Scientist: The target is a Thoeris anti-defense 2-like domain-containing protein from Pseudomonadota: MQTFIGTKIIKAEPRDKNYGPPEHHGEPGYTVVYPDGYTSWSPKAAFEEAYRPSDGLPFGLAVEALKKGRRVARAGWNGSGMFLFLVPGSTFKVNRAPLLGIYPEGTEINYHSHIDMKTAQDTVVPWLASQTDVLADDWQIVD

The starting nanobody, numbered sequentially along its chain, is: EVQLVESGGGLVQAGGSLRLSCVASGITLGNFRQAWYRQPPGNERDWVATISAIRTNYADSVKGRFTVSRDNAKNTLYLQMNSLEPEDTATYYCWDFRRRIWGQGTLVTVSS

Predicted complex (target, then binder):
């Protein structure tokens, strides 16, 4: 047996079991909708072990959400409209300053993916993670 | 030790208004996500409204009539219910997504 960790994003709703043998009705759990639209029901303990709510996340799960194209923010940013997003990498040819002058014209540059922040002032800046950000447990998905 | 306590339910005539409160203890509501649910007599709990750091969302059946809000100084979640209809009759529950807990509920009865 090999070790795996789940990173799937799903939709779910707390819902007591309401199908199958009547003696099992009322069991606490969740209705779960997977990305392909498949719907199932999961017992509370199993679901809560496998999934975290989309708020109160550790940074690692915020990064997984960024990689899936989701926007994330700290709860401590107090509803300021600030969020992070992943900018995919690209390839382009050098044709203007400042890269022209560092590299010959036409040099192919592999521009790596990065994380930007949409600021409270509706601008976009490169984001630098602090130790406080990396260790925070108040990350949330905000899109 | 973590507790959600709903209040403000009662009997009201159709077209009336009520404000429900949910006081939290043992957790801080903050900018985290909470929701209101309701359970009509003999039916399942249904989602009503959610408040998060950046938005509020409502079930189609309550849009324009209900407003969810939060007072962090009082650590209290609110549901303002206007233009109440008999189908709004239910026990109303607050829910915290992080701790995954319910309050005890508060009964709202809307008479015609």
């Amino acid at each position: 047996m090999q070790t795996f960790i789940g990173t799937k994003i799903i939709k779910a709703e707390p819902r007591d079991k309401n199908y199958g043998p009547p003696e099992h009705h009322g069991e606490p759990g969740y209705t779960v909708v997977y990305p392909d639209g498949y719907t199932s029901w999961s017992p509370k303990a199993a679901f809560e072990e496998a999934y975290r709510p989309s708020d109160g996340l550790p940074f690692g799960l915020a990064v997984e959400a960024l990689k899936k194209g989701r926007r994330v923010a700290r709860a401590g940013w107090n509803g300021s409209g600030m969020f992070l997003f992943l900018v995919p990498g690209s390839t382009f040819k050098v044709n203007r300053a400042p890269l022209l002058g560092i590299y010959p014209e036409g040099t192919e540059i592999n521009y790596h993916s990065h994380i930007d922040m949409k600021t409270a002032q509706d601008t976009v800046v490169p984001w630098l993670a602090s130790q406080t950000d990396v260790l925070a447990d108040d990350w949330q998905i905000v899109d | 030790e973590v507790q959600l306590v709903e209040s403000g339910g009662g009997l009201v005539q159709a077209g009336g208004s009520l404000r429900l409160s949910c006081v939290a203890s043992g957790i801080t509501l903050g900018n985290f996500r909470q929701a209101w649910y309701r359970q009509p007599p003999g039916n399942e709990r249904d989602w009503v409204a959610t408040i998060s750091a950046i938005r509020t969302n409502y079930a189609d059946s309550v849009k324009g009539r209900f407003t969810v809000s939060r007072d962090n100084a009082k650590n209290t979640l609110y549901l303002q219910m206007n233009s109440l209809e008999p189908e709004d009759t239910a026990t109303y529950y607050c829910w915290d997504f992080r701790r995954r807990i319910w309050g005890q509920g508060t009964l709202v009865t809307v008479s015609s």

Colleague: All structures and changes in binding here are predictions, not measurements.

Scientist: What happens with binder swaps Arg33 to Tyr, Arg55 to Gly and Arg100 to Leu? Arg33 in CDR1 bonds to target Ser54 and Asp55, Arg55 in CDR2 grazes target Asp143, and Arg100 in CDR3 hydrogen-bonds to target Lys44 and Glu48.

Colleague: The design scores far below the start, with no reliable pose. Losing the salt bridge to Asp55 may contribute, but the swaps can't be separated.

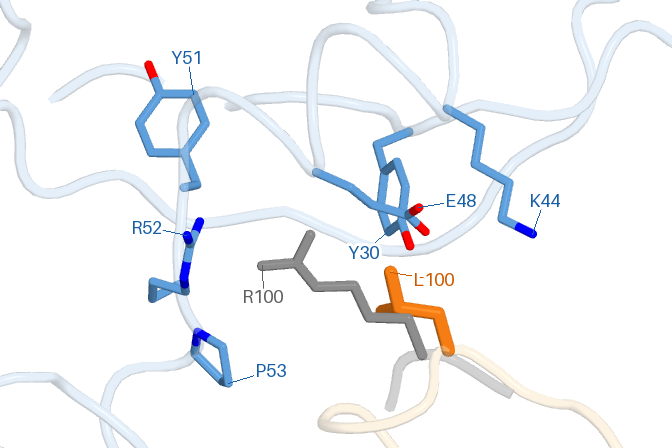
Binder Arg100 to Leu near target Lys44 and Glu48, with the old side chain gray, the new orange and target residues blue. These views use one predicted model apiece and draw its polar contacts as dashes; the text follows the consensus of the predictions, so the two can differ.

Scientist: How about Ile54 to Leu, Phe97 to Arg and Arg100 to Gln? Binder Ile54 rests on target Val142, and Phe97 in CDR3 skims target Pro53 and Asp55.

Colleague: They are predicted to weaken binding greatly. No convincing complex forms, leaving the cause open.

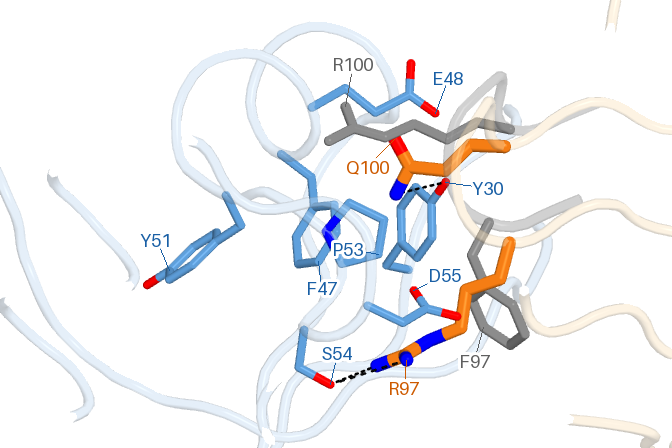
Binder Arg100 to Gln and Phe97 to Arg near target Glu48, Pro53 and Asp55.

Scientist: And Phe32 to His, Arg33 to Lys and Phe97 to Leu? Binder Phe32 lies against target Ala75 and Asp138.

Colleague: This design scores above the start and becomes the parent sequence. His32 hydrogen-bonds to target Asp55 while still touching Ala75. Lys33 lacks the salt bridge but keeps the hydrogen bonds to target Ser54 and Asp55, adding one to the Ile141 backbone. Leu97 settles on target Pro53. The added hydrogen bonds and nonpolar contact plausibly help together.

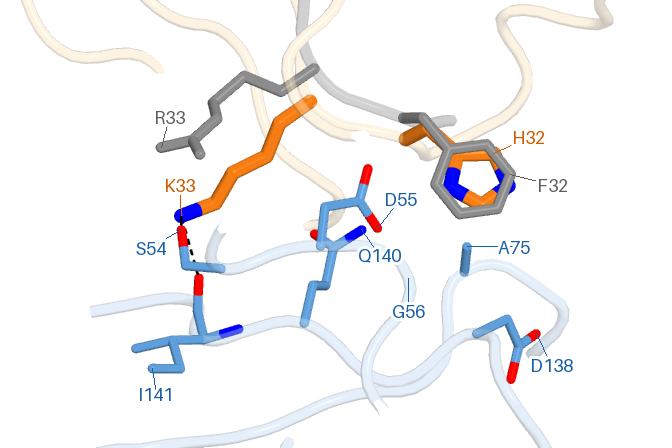
Binder Arg33 to Lys and Phe32 to His near target Ser54, Asp55, Ala75 and Ile141.

Scientist: What about Arg100 to Glu alone? The arginine now forms a salt bridge with target Glu48, leans on Pro53 and bonds to the Tyr51 backbone.

Colleague: That is predicted to be severely damaging, and the pose becomes uncertain. A negative charge beside Glu48 probably turns attraction into repulsion.

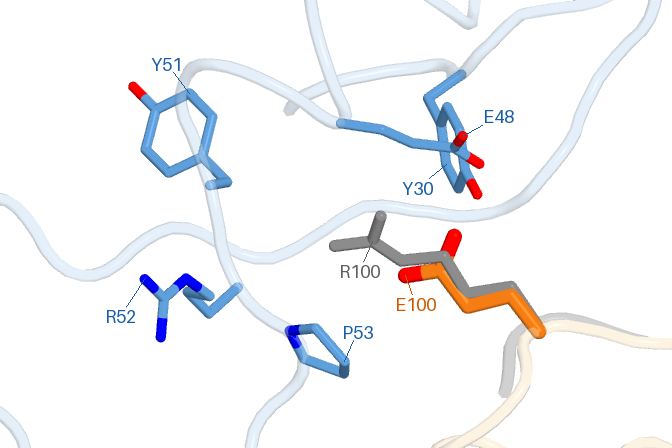
Binder Arg100 to Glu, overlaid on the parent pose, near target Glu48 and Pro53.

Scientist: Take His32 to Leu, Lys33 to Phe and Ile54 to Lys. The first two bond to target Asp55, while Ile54 sits against target Gly81, Phe83 and Val142.

Colleague: I'd expect a much weaker binder, with no dependable placement. Two polar side chains disappear beside Asp55 and a charge enters a nonpolar patch; either could hurt.

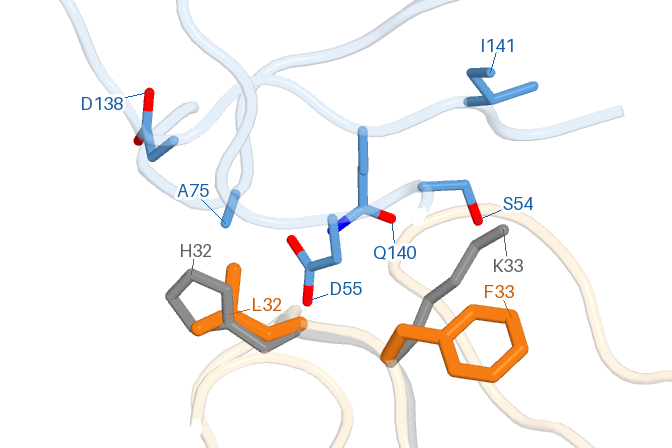
Binder Lys33 to Phe and His32 to Leu, overlaid on the parent pose, near target Asp55 and Ile141.

Scientist: What do Ser52 to Arg, Ile54 to Met and Arg100 to Ser do? Binder Ser52 in CDR2 only brushes target Gln140 and Val142.

Colleague: The design scores far below the parent sequence, without a trustworthy pose. Serine may be too short to cover target Glu48 and Pro53, though the other swaps could be responsible.

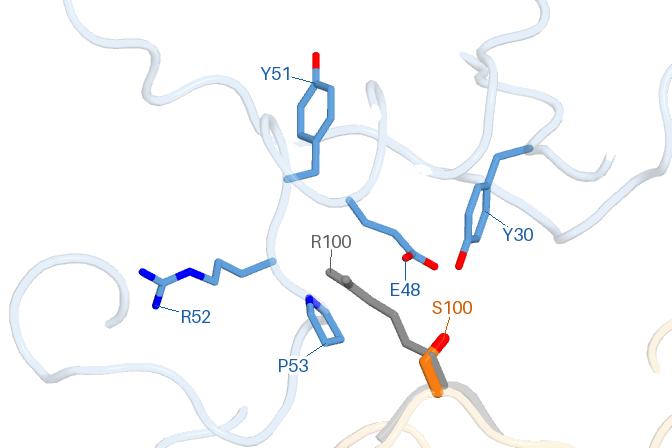
Binder Arg100 to Ser, overlaid on the parent pose, near target Glu48 and Pro53.

Scientist: Suppose we revert just His32 to Phe, replacing the ring that hydrogen-bonds to target Asp55?

Colleague: That is predicted to weaken binding. Phenylalanine contacts target Asp55, Ala75 and Asp138 but cannot make that bond, and binder Lys33 loses its bond to target Ile141. This suggests histidine's polar ring is useful in its own right.

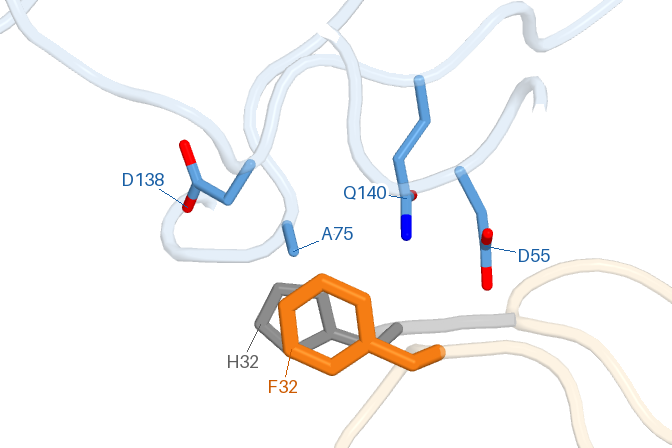
Binder His32 to Phe near target Asp55, Ala75 and Asp138.

Scientist: How do Ala53 to Ser, Ile54 to Ser and Arg100 to His fare? Binder Ala53 bonds through its backbone to target Gln140.

Colleague: They are predicted to be very damaging, yielding no credible complex. Serine at binder position 54 would offer little to target Phe83 and Val142, which is one possible reason.

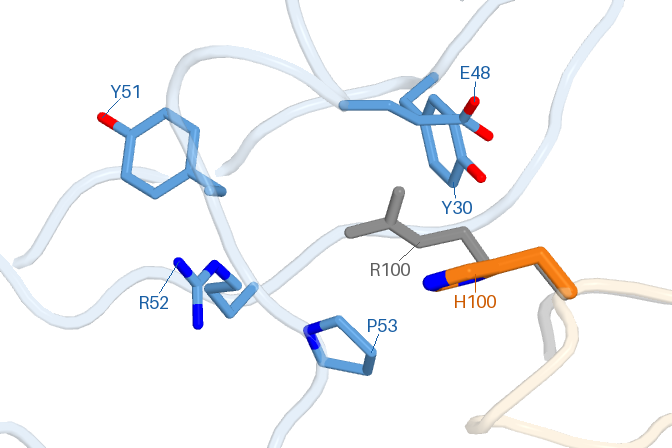
Binder Arg100 to His, overlaid on the parent pose, near target Glu48 and Pro53.

Scientist: And His32 to Arg, Lys33 to Arg and Arg55 to Leu? Binder Arg55 now contacts target Asp143, bonding to its backbone, and sits near the like-charged target Arg71.

Colleague: The design is expected to be a far weaker binder, and its pose is unresolved. Arginine at 33 fits in the starting design, so crowding from two adjacent arginines is conceivable, but only a guess.

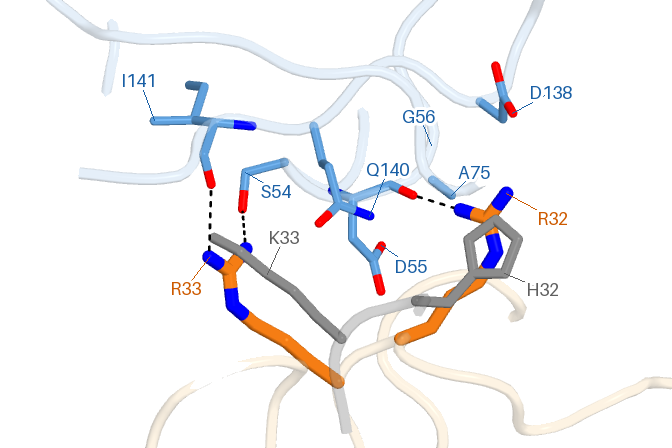
Binder Lys33 to Arg and His32 to Arg near target Ser54, Asp55 and Asp138.

Scientist: What about only Lys33 to His? The lysine links target Ser54, Asp55 and Ile141.

Colleague: It scores below the parent sequence. Histidine keeps the packing and backbone bond with Asp55 but loses the bonds to Ser54 and Ile141. Binder Ala53 also lets go of target Gln140. The shorter, stiffer side chain probably can't span the site.

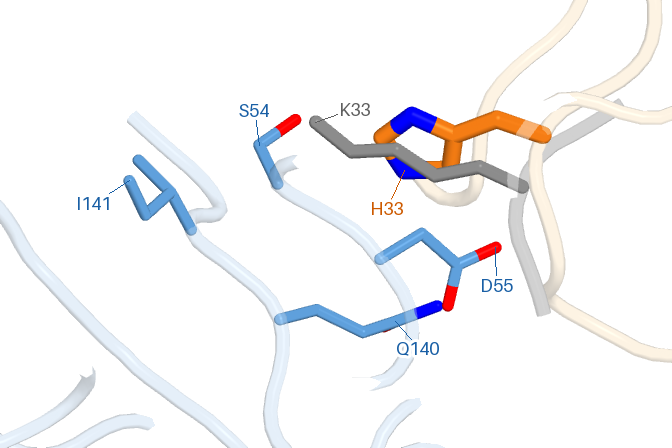
Binder Lys33 to His near target Ser54, Asp55 and Ile141.

Scientist: Consider Asn31 to His, Ser52 to Thr and Arg98 to Ile. Binder Asn31 hydrogen-bonds to target Ala75 and Gln140, and Arg98 lies against target Asp55.

Colleague: These are predicted to weaken binding sharply, with no clear pose. Disturbing Asn31's bonds or removing a positive charge near Asp55 might explain it.

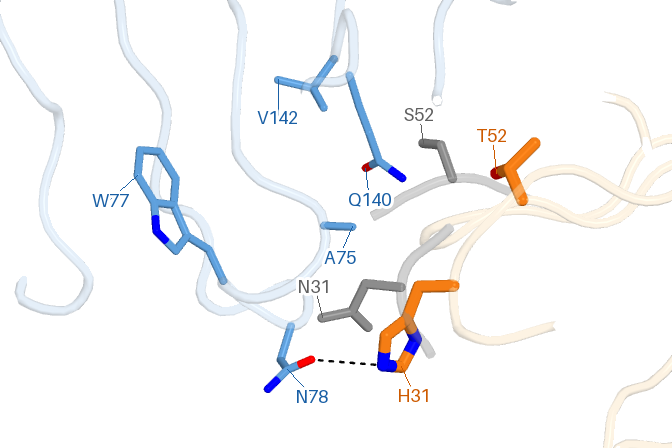
Binder Asn31 to His and Ser52 to Thr near target Ala75, Gln140 and Val142.

Scientist: What of Asn31 to Ser, Ala53 to Asp and Ile54 to Val, where the old residues meet target Ala75, Gln140 and the Phe83 patch?

Colleague: The design scores far below the parent sequence and finds no reliable placement. Serine may not reach the Ala75 backbone, or aspartate may be a costly charge to bury.

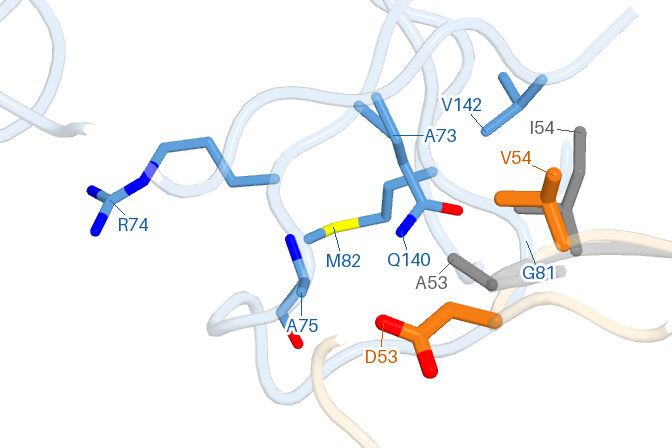
Binder Ile54 to Val and Ala53 to Asp, overlaid on the parent pose, near target Ala75, Gln140 and Val142.

Scientist: And Ser52 to Asn by itself, given serine's faint contact with target Gln140 and Val142?

Colleague: That is predicted to be advantageous, and it carries forward into the parent sequence. Asn52 rests on Val142, and binder Lys33 gains contact with Gln140. The slightly larger side chain probably fills a gap.

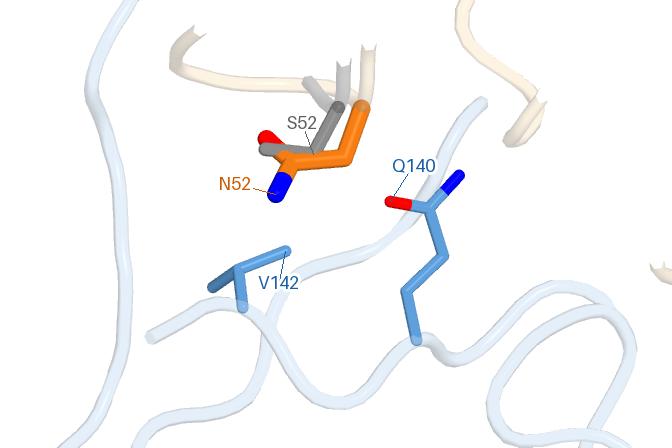
Binder Ser52 to Asn near target Gln140 and Val142.

Scientist: How about Asn52 to Phe, Arg55 to Tyr and Leu97 to Gly? They currently touch target Val142, Asp143 and Pro53, respectively.

Colleague: Expect a much weaker binder, with no convincing pose. Two aromatic rings may overcrowd the target's C-terminal end, and glycine leaves no side chain for Pro53.

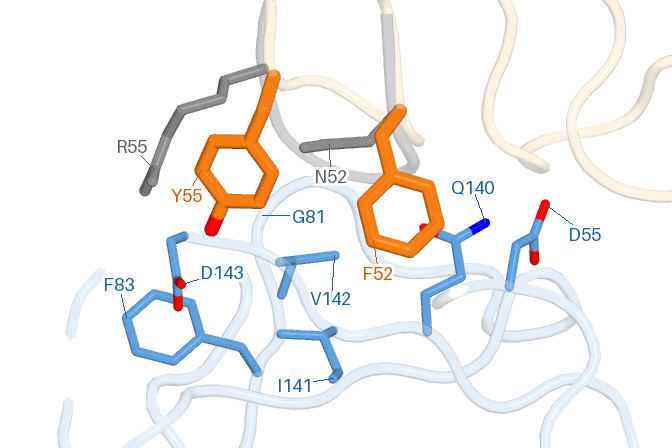
Binder Arg55 to Tyr and Asn52 to Phe, overlaid on the parent pose, near target Val142 and Asp143.

Scientist: What about Ile54 to Val, Arg55 to Ile and Arg100 to Leu? Ile54 covers the target's Phe83 patch, Arg55 lies by target Asp143 and Arg71, and Arg100 pairs with target Glu48.

Colleague: Together they are predicted to strengthen binding, giving a new parent sequence. Val54 retains target Gly81, Phe83 and Val142. Ile55 still touches Asp143 without a like charge beside Arg71, which may help. Leu100 covers Glu48 and Pro53, so that salt bridge is dispensable here. Val54 and Leu100 each appear in earlier low-scoring designs, which suggests the accompanying swaps or the surrounding sequence matter there.

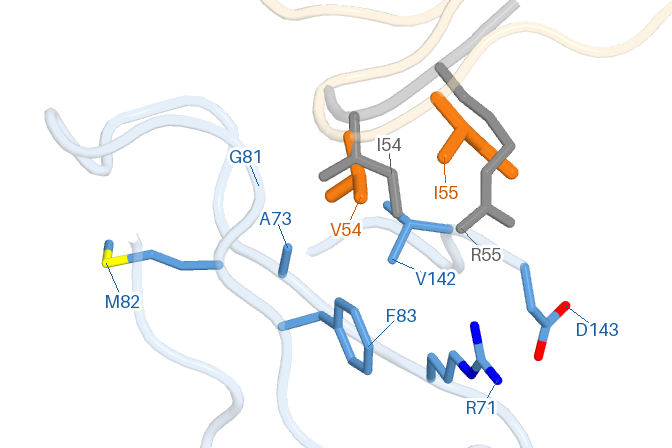
Binder Ile54 to Val and Arg55 to Ile near target Arg71, Phe83, Val142 and Asp143.

Scientist: Which design is best overall?

Colleague: That last one, which scores far above the start and has a confidently predicted interface: EVQLVESGGGLVQAGGSLRLSCVASGITLGNHKQAWYRQPPGNERDWVATINAVITNYADSVKGRFTVSRDNAKNTLYLQMNSLEPEDTATYYCWDLRRLIWGQGTLVTVSS

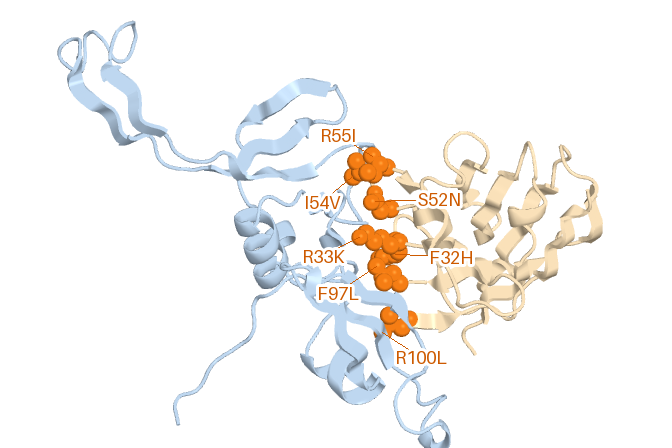
The final complex, with the target pale blue, the binder pale orange and side chains that differ from the start as orange spheres.

Scientist: So what does this target want from a binder?

Colleague: The predictions favor hydrogen bonding around target Asp55, with histidine at binder position 32 and a long donor such as lysine at 33. Binder Asn31 and the Ala53 backbone hold target Gln140, and Arg98 flanks Asp55. Along target Phe83, Val142 and Asp143, they favor modest, uncharged side chains: binder Asn52, Val54 and Ile55. Binder Leu97 and Leu100 cover target Pro53. In the framework, Glu44 and Arg45 engage target Arg15, while Trp102 joins CDR3's Trp95 on target Pro14, though no swap tests these.

The clearest things to avoid in the binder are glutamate at 100, phenylalanine at 32 and histidine at 33. Bulky residues at 52 and polar or charged ones at 54 also look unfavorable, but that evidence comes only from combined swaps.